# Side-chain changes in a minibinder against molybdenum cofactor guanylyltransferase

A phenylalanine that follows a proline in a loop marked the binding site on the target, molybdenum cofactor guanylyltransferase from Streptosporangiales. Other nonpolar residues lay around it, along with a stretch rich in aspartate. All structures and binding outcomes described here were predicted, and none was measured.

Target sequence: MTAYGGDVFDAVILAGGRAERLGGVDKPGLEVGGTPMVGNVAAAAREAGRVVIVGPARAIPGAVFVREDPPGAGPVPALRAGLAEVTAPWVVLLAGDLPFLAPSHLSTLLAQTGAGRGVVAVDGEGREQWLLGVWEAAGLREALAAYEGRSLRGLLAPLVGRRVPLPRQAWFDCDTRDDLEEARNERAG

Starting binder, 66 residues: LSRAEKLDNYELALFFISEFQRALEEVRERMREYGRTEETDREERSILRKLRFLFEIRDYYARELQ

The two are predicted to dock like this:
Amino acid sequence: MTAYGGDVFDAVILAGGRAERLGGVDKPGLEVGGTPMVGNVAAAAREAGRVVIVGPARAIPGAVFVREDPPGAGPVPALRAGLAEVTAPWVVLLAGDLPFLAPSHLSTLLAQTGAGRGVVAVDGEGREQWLLGVWEAAGLREALAAYEGRSLRGLLAPLVGRRVPLPRQAWFDCDTRDDLEEARNERAG
Amino acid sequence: LSRAEKLDNYELALFFISEFQRALEEVRERMREYGRTEETDREERSILRKLRFLFEIRDYYARELQ
């Protein structure tokens, strides 16, 4: 753990929808080796000054849990709720179901923050992973204050300064039925 | 990664292979019972893509742990 992590970034993990709906895999809060899946994502972000999880409360040491109002209102309300707990200048924004995410993936993204207000990971086809990125907190607050849409893409795309390819290990997720639904929800705003 | 972390990733891959193999069987049973739909076709493809990757992760970490 370093003080620089805490002074540089906080983590916001959106775990309300995807972690609760592990599709064909099973129940919300699925434990692997005694750890809820969102706990694995929090562990990847262990150098953050604060780890904020937006979702149902669970026994994850050191994490701050919040919920959007009403629960399930969507990813933009969830981000707004999590961002209220952020005090660092940068925010690592993560999905709650990235079981193979590692601190080195976050370090790679954080190293690219000098080129604008946001860094977003891209997959092997170049598609932005809107819940795997690093965003300037002030930029997020400004965007949220003006934003009337519903999609993370619509909110975050204007802030992107850099798109960073990451290996599939970083963006692999456990949801079997939501790839298309998630893309449609992002577009429908 | 430490050896412990590599072992964790290997075991995690095995766990999800088992879970997705079960999910695949369930989708295919629904296809047999109710016929194929656009939704079940997408679901099957998604599961197969995830299994392919999980086998690669399993094999990679199996080699790393030798």

The binder met the target with two helices. Each mutant was compared with its parent, the best design up to that point.

## K50F

Binder K50, in helix 2, lay against target F172, formed a salt bridge with D173 and hydrogen-bonded to the backbone of D173 and D175. K50F made for a worse predicted binder, with no reliable bound arrangement. A phenyl ring has neither charge nor hydrogen-bond donor, so the loss of these polar links was the likely cause.

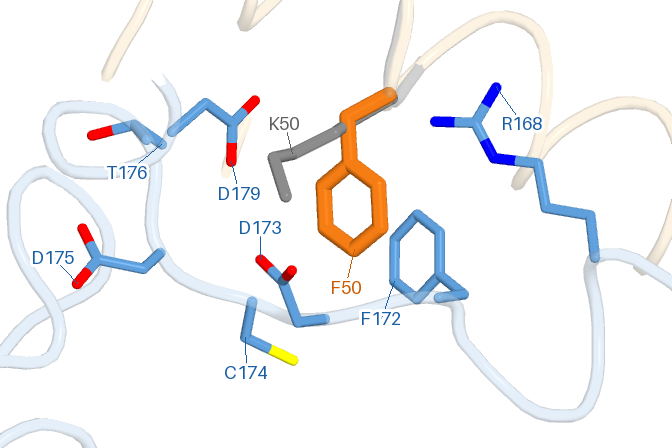
K50F overlaid on the parent's pose near target F172, D173 and D175, with the old side chain gray, the new one orange and target residues blue. In every panel, a dashed line is a polar contact in that particular model; the text follows the consensus of the predictions, so the two can differ.

## S46G

Binder S46, in helix 2, hydrogen-bonded to target D179. With S46G, predicted affinity stayed about level and the parent was kept. G46 made no lasting contact. Elsewhere, target R177 gained a salt bridge with binder E43 but also came near the like-charged binder R30. The serine's bond appeared dispensable or compensated.

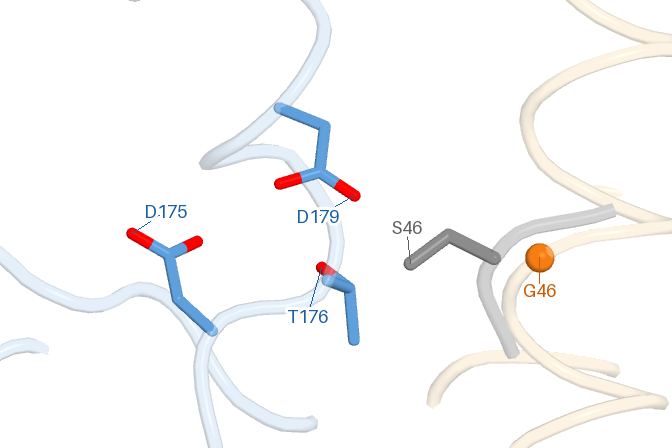
S46G beside target D175, T176 and D179.

## F15L + I57Y

In helix 1, F15 rested on target L30 and V32; in helix 2, I57 rested on target F100. The pair was a setback for predicted binding, and the mutant could not be placed with confidence. Reduced coverage by leucine or crowding by tyrosine could have been responsible.

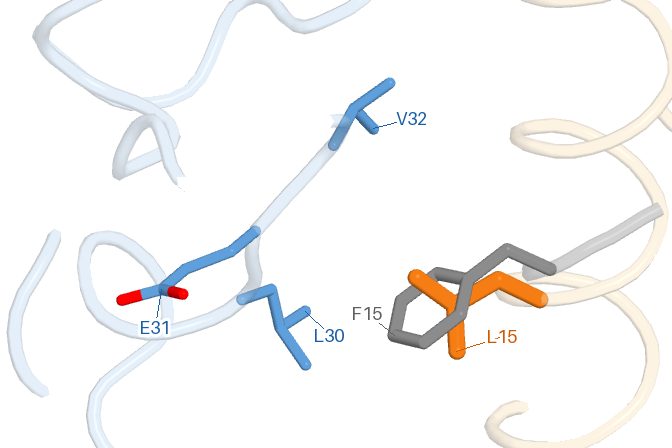
F15L with target L30, E31 and V32.

## Y61F

Binder Y61, late in helix 2, hydrogen-bonded to target Q169. Y61F left the binder about as potent as the parent in the model and was not adopted. Without the hydroxyl, the ring only grazed Q169, suggesting that this bond contributed little.

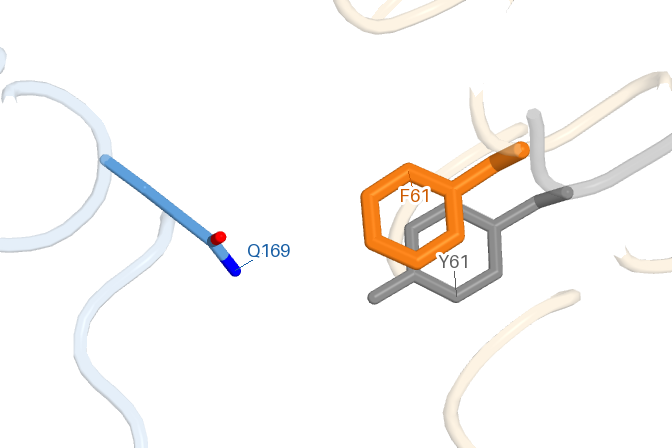
Y61F next to target Q169.

## E19D + R42K

E19, in helix 1, had no persistent target contact, while R42, in helix 2, leaned on target L180. Together the changes were predicted to impair binding, and no dependable pose emerged. Both preserved charge while shortening the side chain, and the contacts offered no clear explanation.

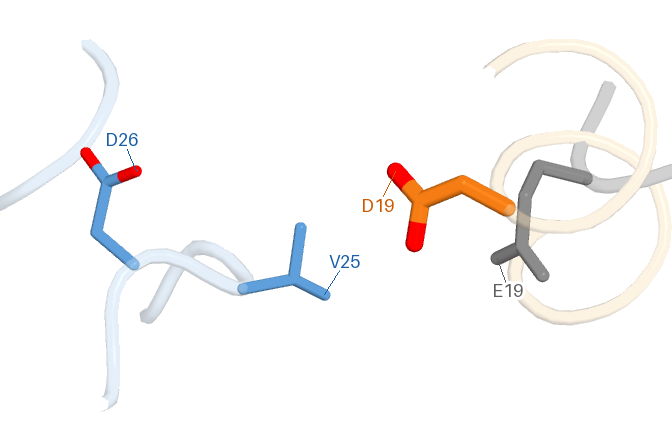
E19D near target V25 and D26.

## E43D + L54F

Both positions lay in helix 2, where E43 made no stable contact and L54 sat against target F100 and F172. The combination reduced computed binding and left the pose uncertain. A third ring may have fitted poorly beside the two target phenylalanines, although aspartate could also have weakened the helix.

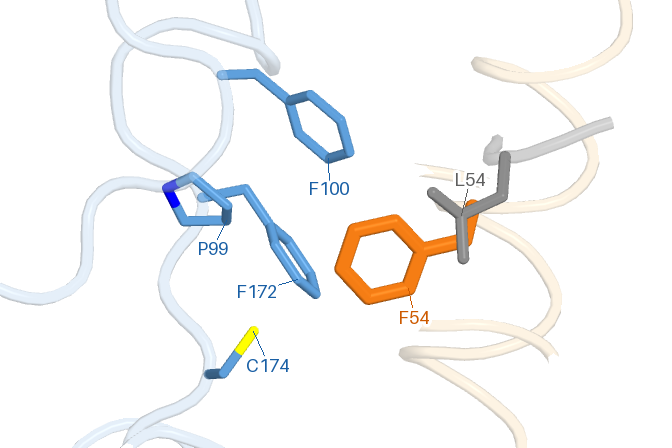
L54F among target P99, F100, F172 and C174.

## F15L + L54T

This mutant altered F15, which covered target L30 and V32, and L54, which touched F100 and F172. The result was a poorer predicted binder with no settled placement. Both changes removed nonpolar surface, but their effects could not be separated.

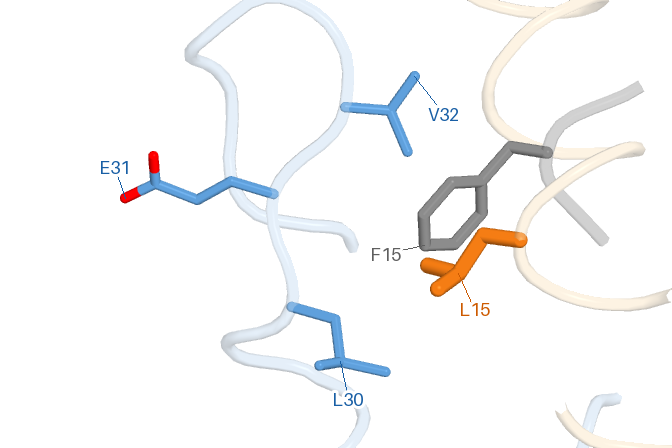
F15L alongside target L30, E31 and V32.

## F20L + K50W

F20, in helix 1, contacted target C174 and T176, and K50 held the polar links to D173 and D175. Predicted affinity fell relative to the parent, and no convincing complex formed. Tryptophan could not supply the lysine's salt bridge, a plausible cause, while the part played by F20L remained unknown.

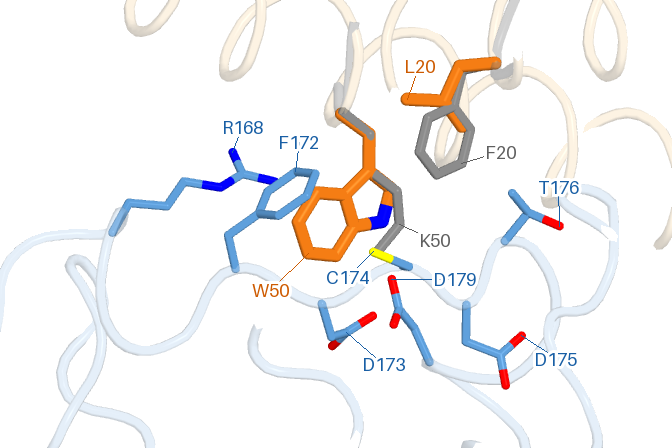
F20L + K50W superimposed on the parent's pose, near target F172, D173, C174 and T176.

## L12V + F16G

In helix 1, L12 touched target V32 and F100, and F16 touched L30, M37, P99 and C174. These changes set modelled binding back, leaving no trustworthy pose. Valine shortened one side chain and glycine removed the other, probably leaving the nonpolar patch uncovered. Glycine also tends to destabilize helices.

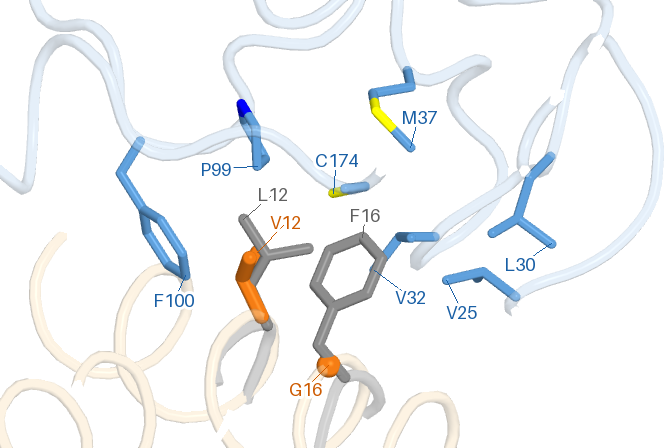
L12V + F16G placed on the parent's pose, with target L30, V32, M37, P99, F100 and C174.

## L54S

Here L54, the leucine against target F100 and F172, was changed alone. L54S rendered the binder less potent in the prediction, and its position on the target was unresolved. Serine was probably too small and polar to pack against the two rings.

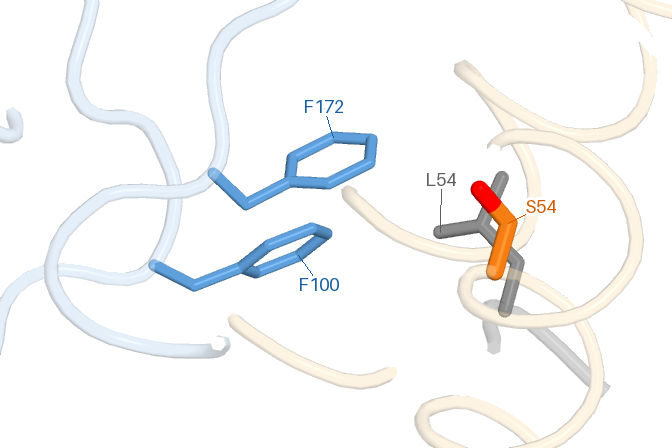
L54S facing target F100 and F172.

## S46A + I57F

In helix 2, S46 bonded to target D179 and I57 contacted F100. The pair made little difference to predicted binding, so the parent stood. A46 merely brushed T176, whereas F57 reached both F100 and Q169. Binder F53 gained contact with F100, but Y61 lost its bond to Q169 and K50 lay close to the like-charged target R168. Gains and losses may have cancelled.

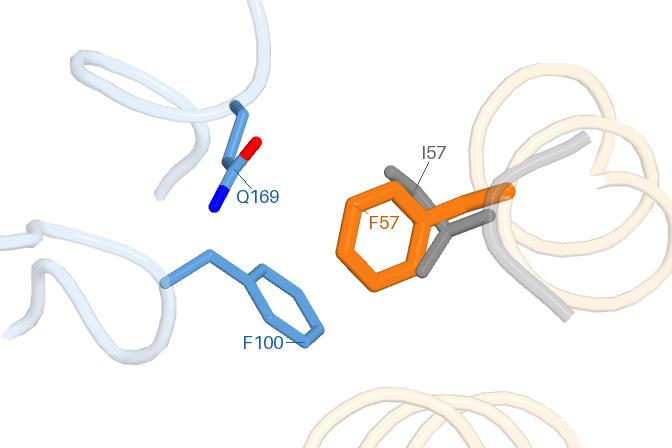
I57F with target F100 and Q169.

## F20M + K50Y

F20 lay on target C174 and T176, while K50 paired with D173 and the nearby backbone. This mutant lowered computed binding and gave no credible pose. Tyrosine can donate a hydrogen bond but lacks the positive charge, which may have mattered more. The effect of methionine was not isolated.

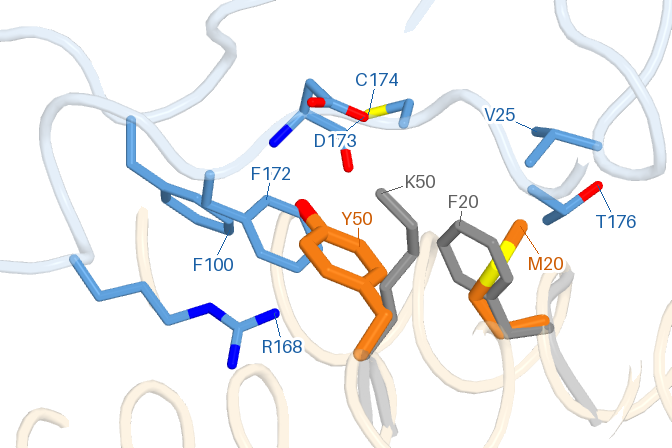
F20M + K50Y mapped onto the parent's pose, near target F172, D173, C174 and T176.

## L12G + A13T

L12 contacted target V32 and F100, and its helix 1 neighbor A13 only skimmed F100. The changes produced a weaker predicted binder without a well-defined complex. Glycine would forfeit the leucine's packing, and both new residues favor helices less than those they replaced.

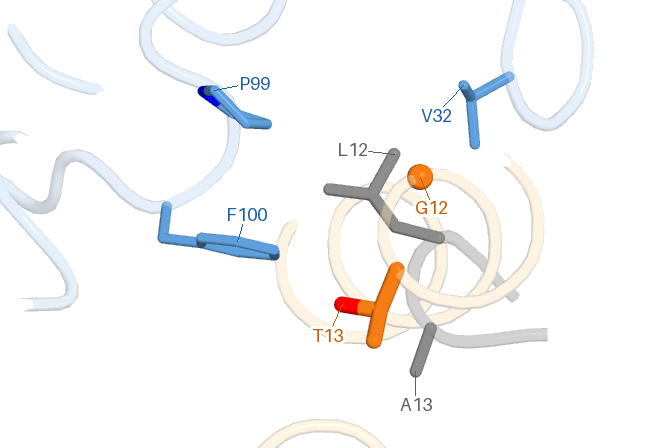
L12G + A13T by target V32, P99 and F100.

## L54K

Lysine replaced the leucine that met target F100 and F172. Predicted affinity dropped below the parent's, and the pose was unreliable. Burying a charge against these rings was probably costly. Together with the serine result, this suggested a need for a nonpolar side chain here.

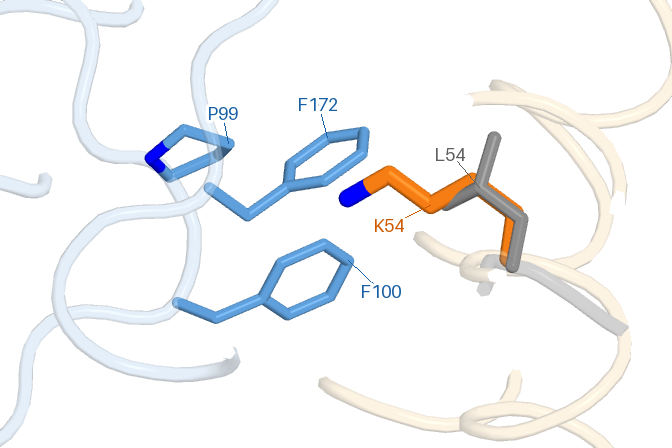
L54K overlaid on the parent's pose, with target P99, F100 and F172.

## E43T + K50M

E43 had no consistent partner on the target, whereas K50 engaged F172, D173 and D175. The pair was detrimental to modelled binding, and no firm placement was found. Methionine resembles lysine in shape but lacks its amine. Although E43T may have contributed, the result again pointed to the charged tip of K50.

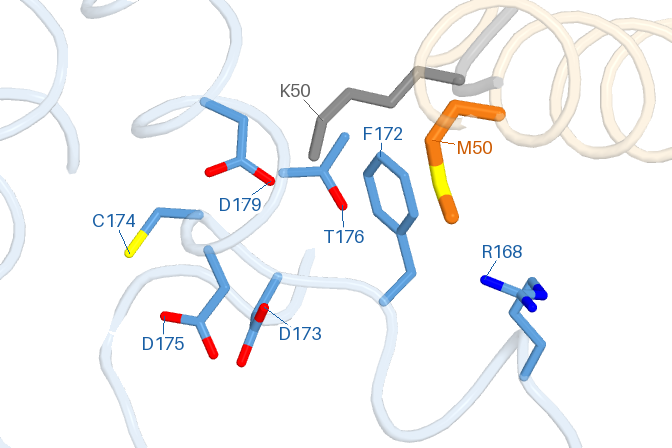
K50M near target F172, D173 and D175.

## A13Q

A13, in helix 1, made only glancing contact with target F100. A13Q left the binder less potent by prediction, with an indeterminate pose. So light a contact explained little, though there may have been no room for a longer, polar side chain.

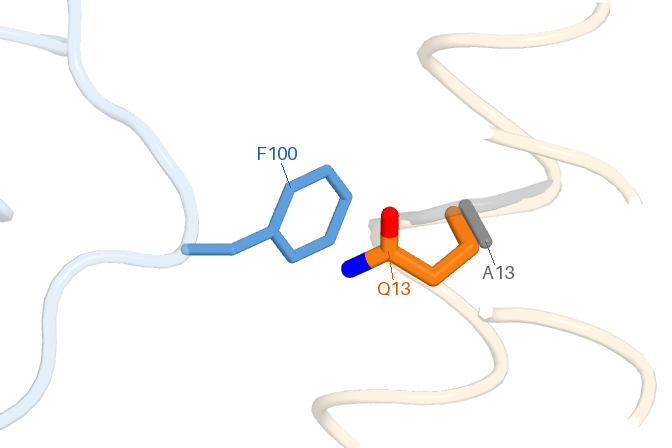
A13Q set on the parent's pose beside target F100.

## F16L

F16, in helix 1, lay against target L30, M37, P99 and C174. F16L was predicted to improve binding greatly, and this mutant became the new parent. L16 kept P99 and C174, gave up L30 and M37, and gained F100. The smaller, still nonpolar side chain may have let the helix settle more closely against P99 and F100.

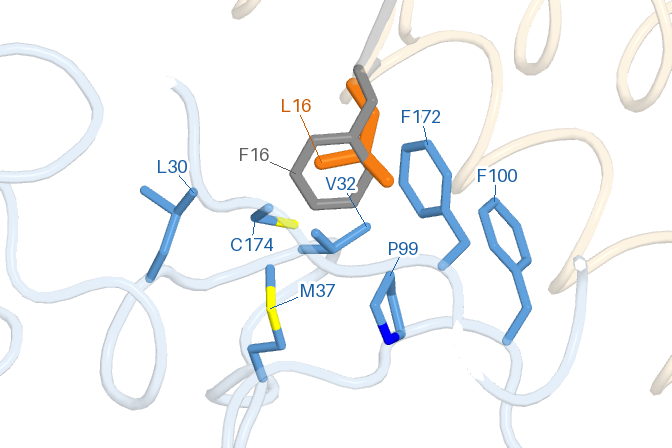
L16 replacing F16 among target L30, M37, P99, F100 and C174.

## L12R + F53N

In the F16L parent, L12 in helix 1 touched target V32, P99 and F100, and F53 in helix 2 touched R168, Q169 and F172. The pair boosted predicted binding by a large margin, and both changes were kept.

R12 retained the leucine's packing partners and added hydrogen bonds to target N40 and the P99 backbone. N53 stayed against R168 and F172, lost Q169 and hydrogen-bonded to R168. Binder N9, E19 and S46 also gained packing on target F100, L22 and T176, respectively. Both new side chains seemed to combine packing with polar bonding, but neither was tested alone.

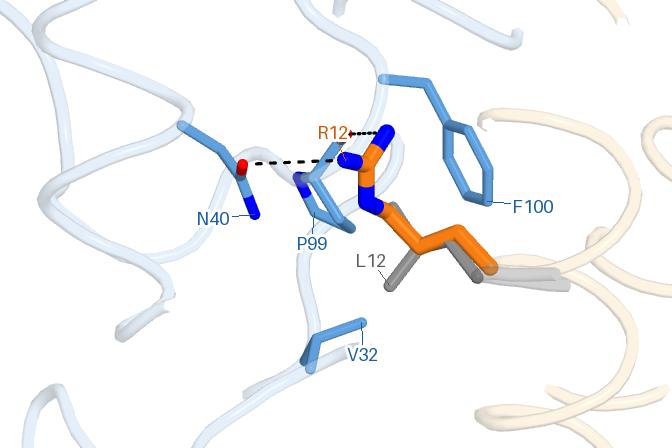
L12R with target V32, N40, P99 and F100.

## The resulting design

The best design overall carried L12R + F16L + F53N. It was predicted to bind far better than the starting binder, through a confidently modelled interface.

Final sequence: LSRAEKLDNYERALFLISEFQRALEEVRERMREYGRTEETDREERSILRKLRNLFEIRDYYARELQ

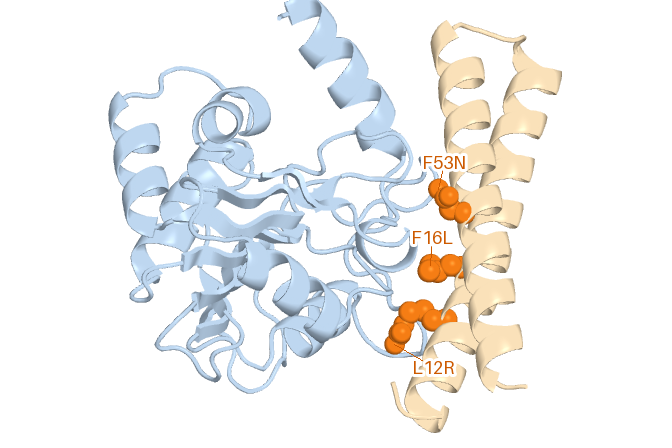
The final complex, with the target pale blue, the binder pale orange and the side chains of L12R + F16L + F53N as orange spheres.

## What the target favored

The predictions favored a nonpolar center over target P99, F100, F172 and C174. Leucine suited binder position 16 much better than phenylalanine, leucine was preferred to serine or lysine at 54, and alanine to glutamine at 13. F15, F20 and I57 extended this surface, although none was changed alone.

Around that center, the models favored polar groups with specific partners. Binder K50 linked to target D173, and every mutant lacking it fared worse. R12 and N53, supported only as a pair, bonded to target N40, the P99 backbone and R168. The hydroxyls of binder S46 and Y61 appeared optional.

The changes to avoid, by these predictions, were an uncharged residue at 50, a polar or charged one at 54, glutamine at 13 and, less certainly, glycine at 12 or 16.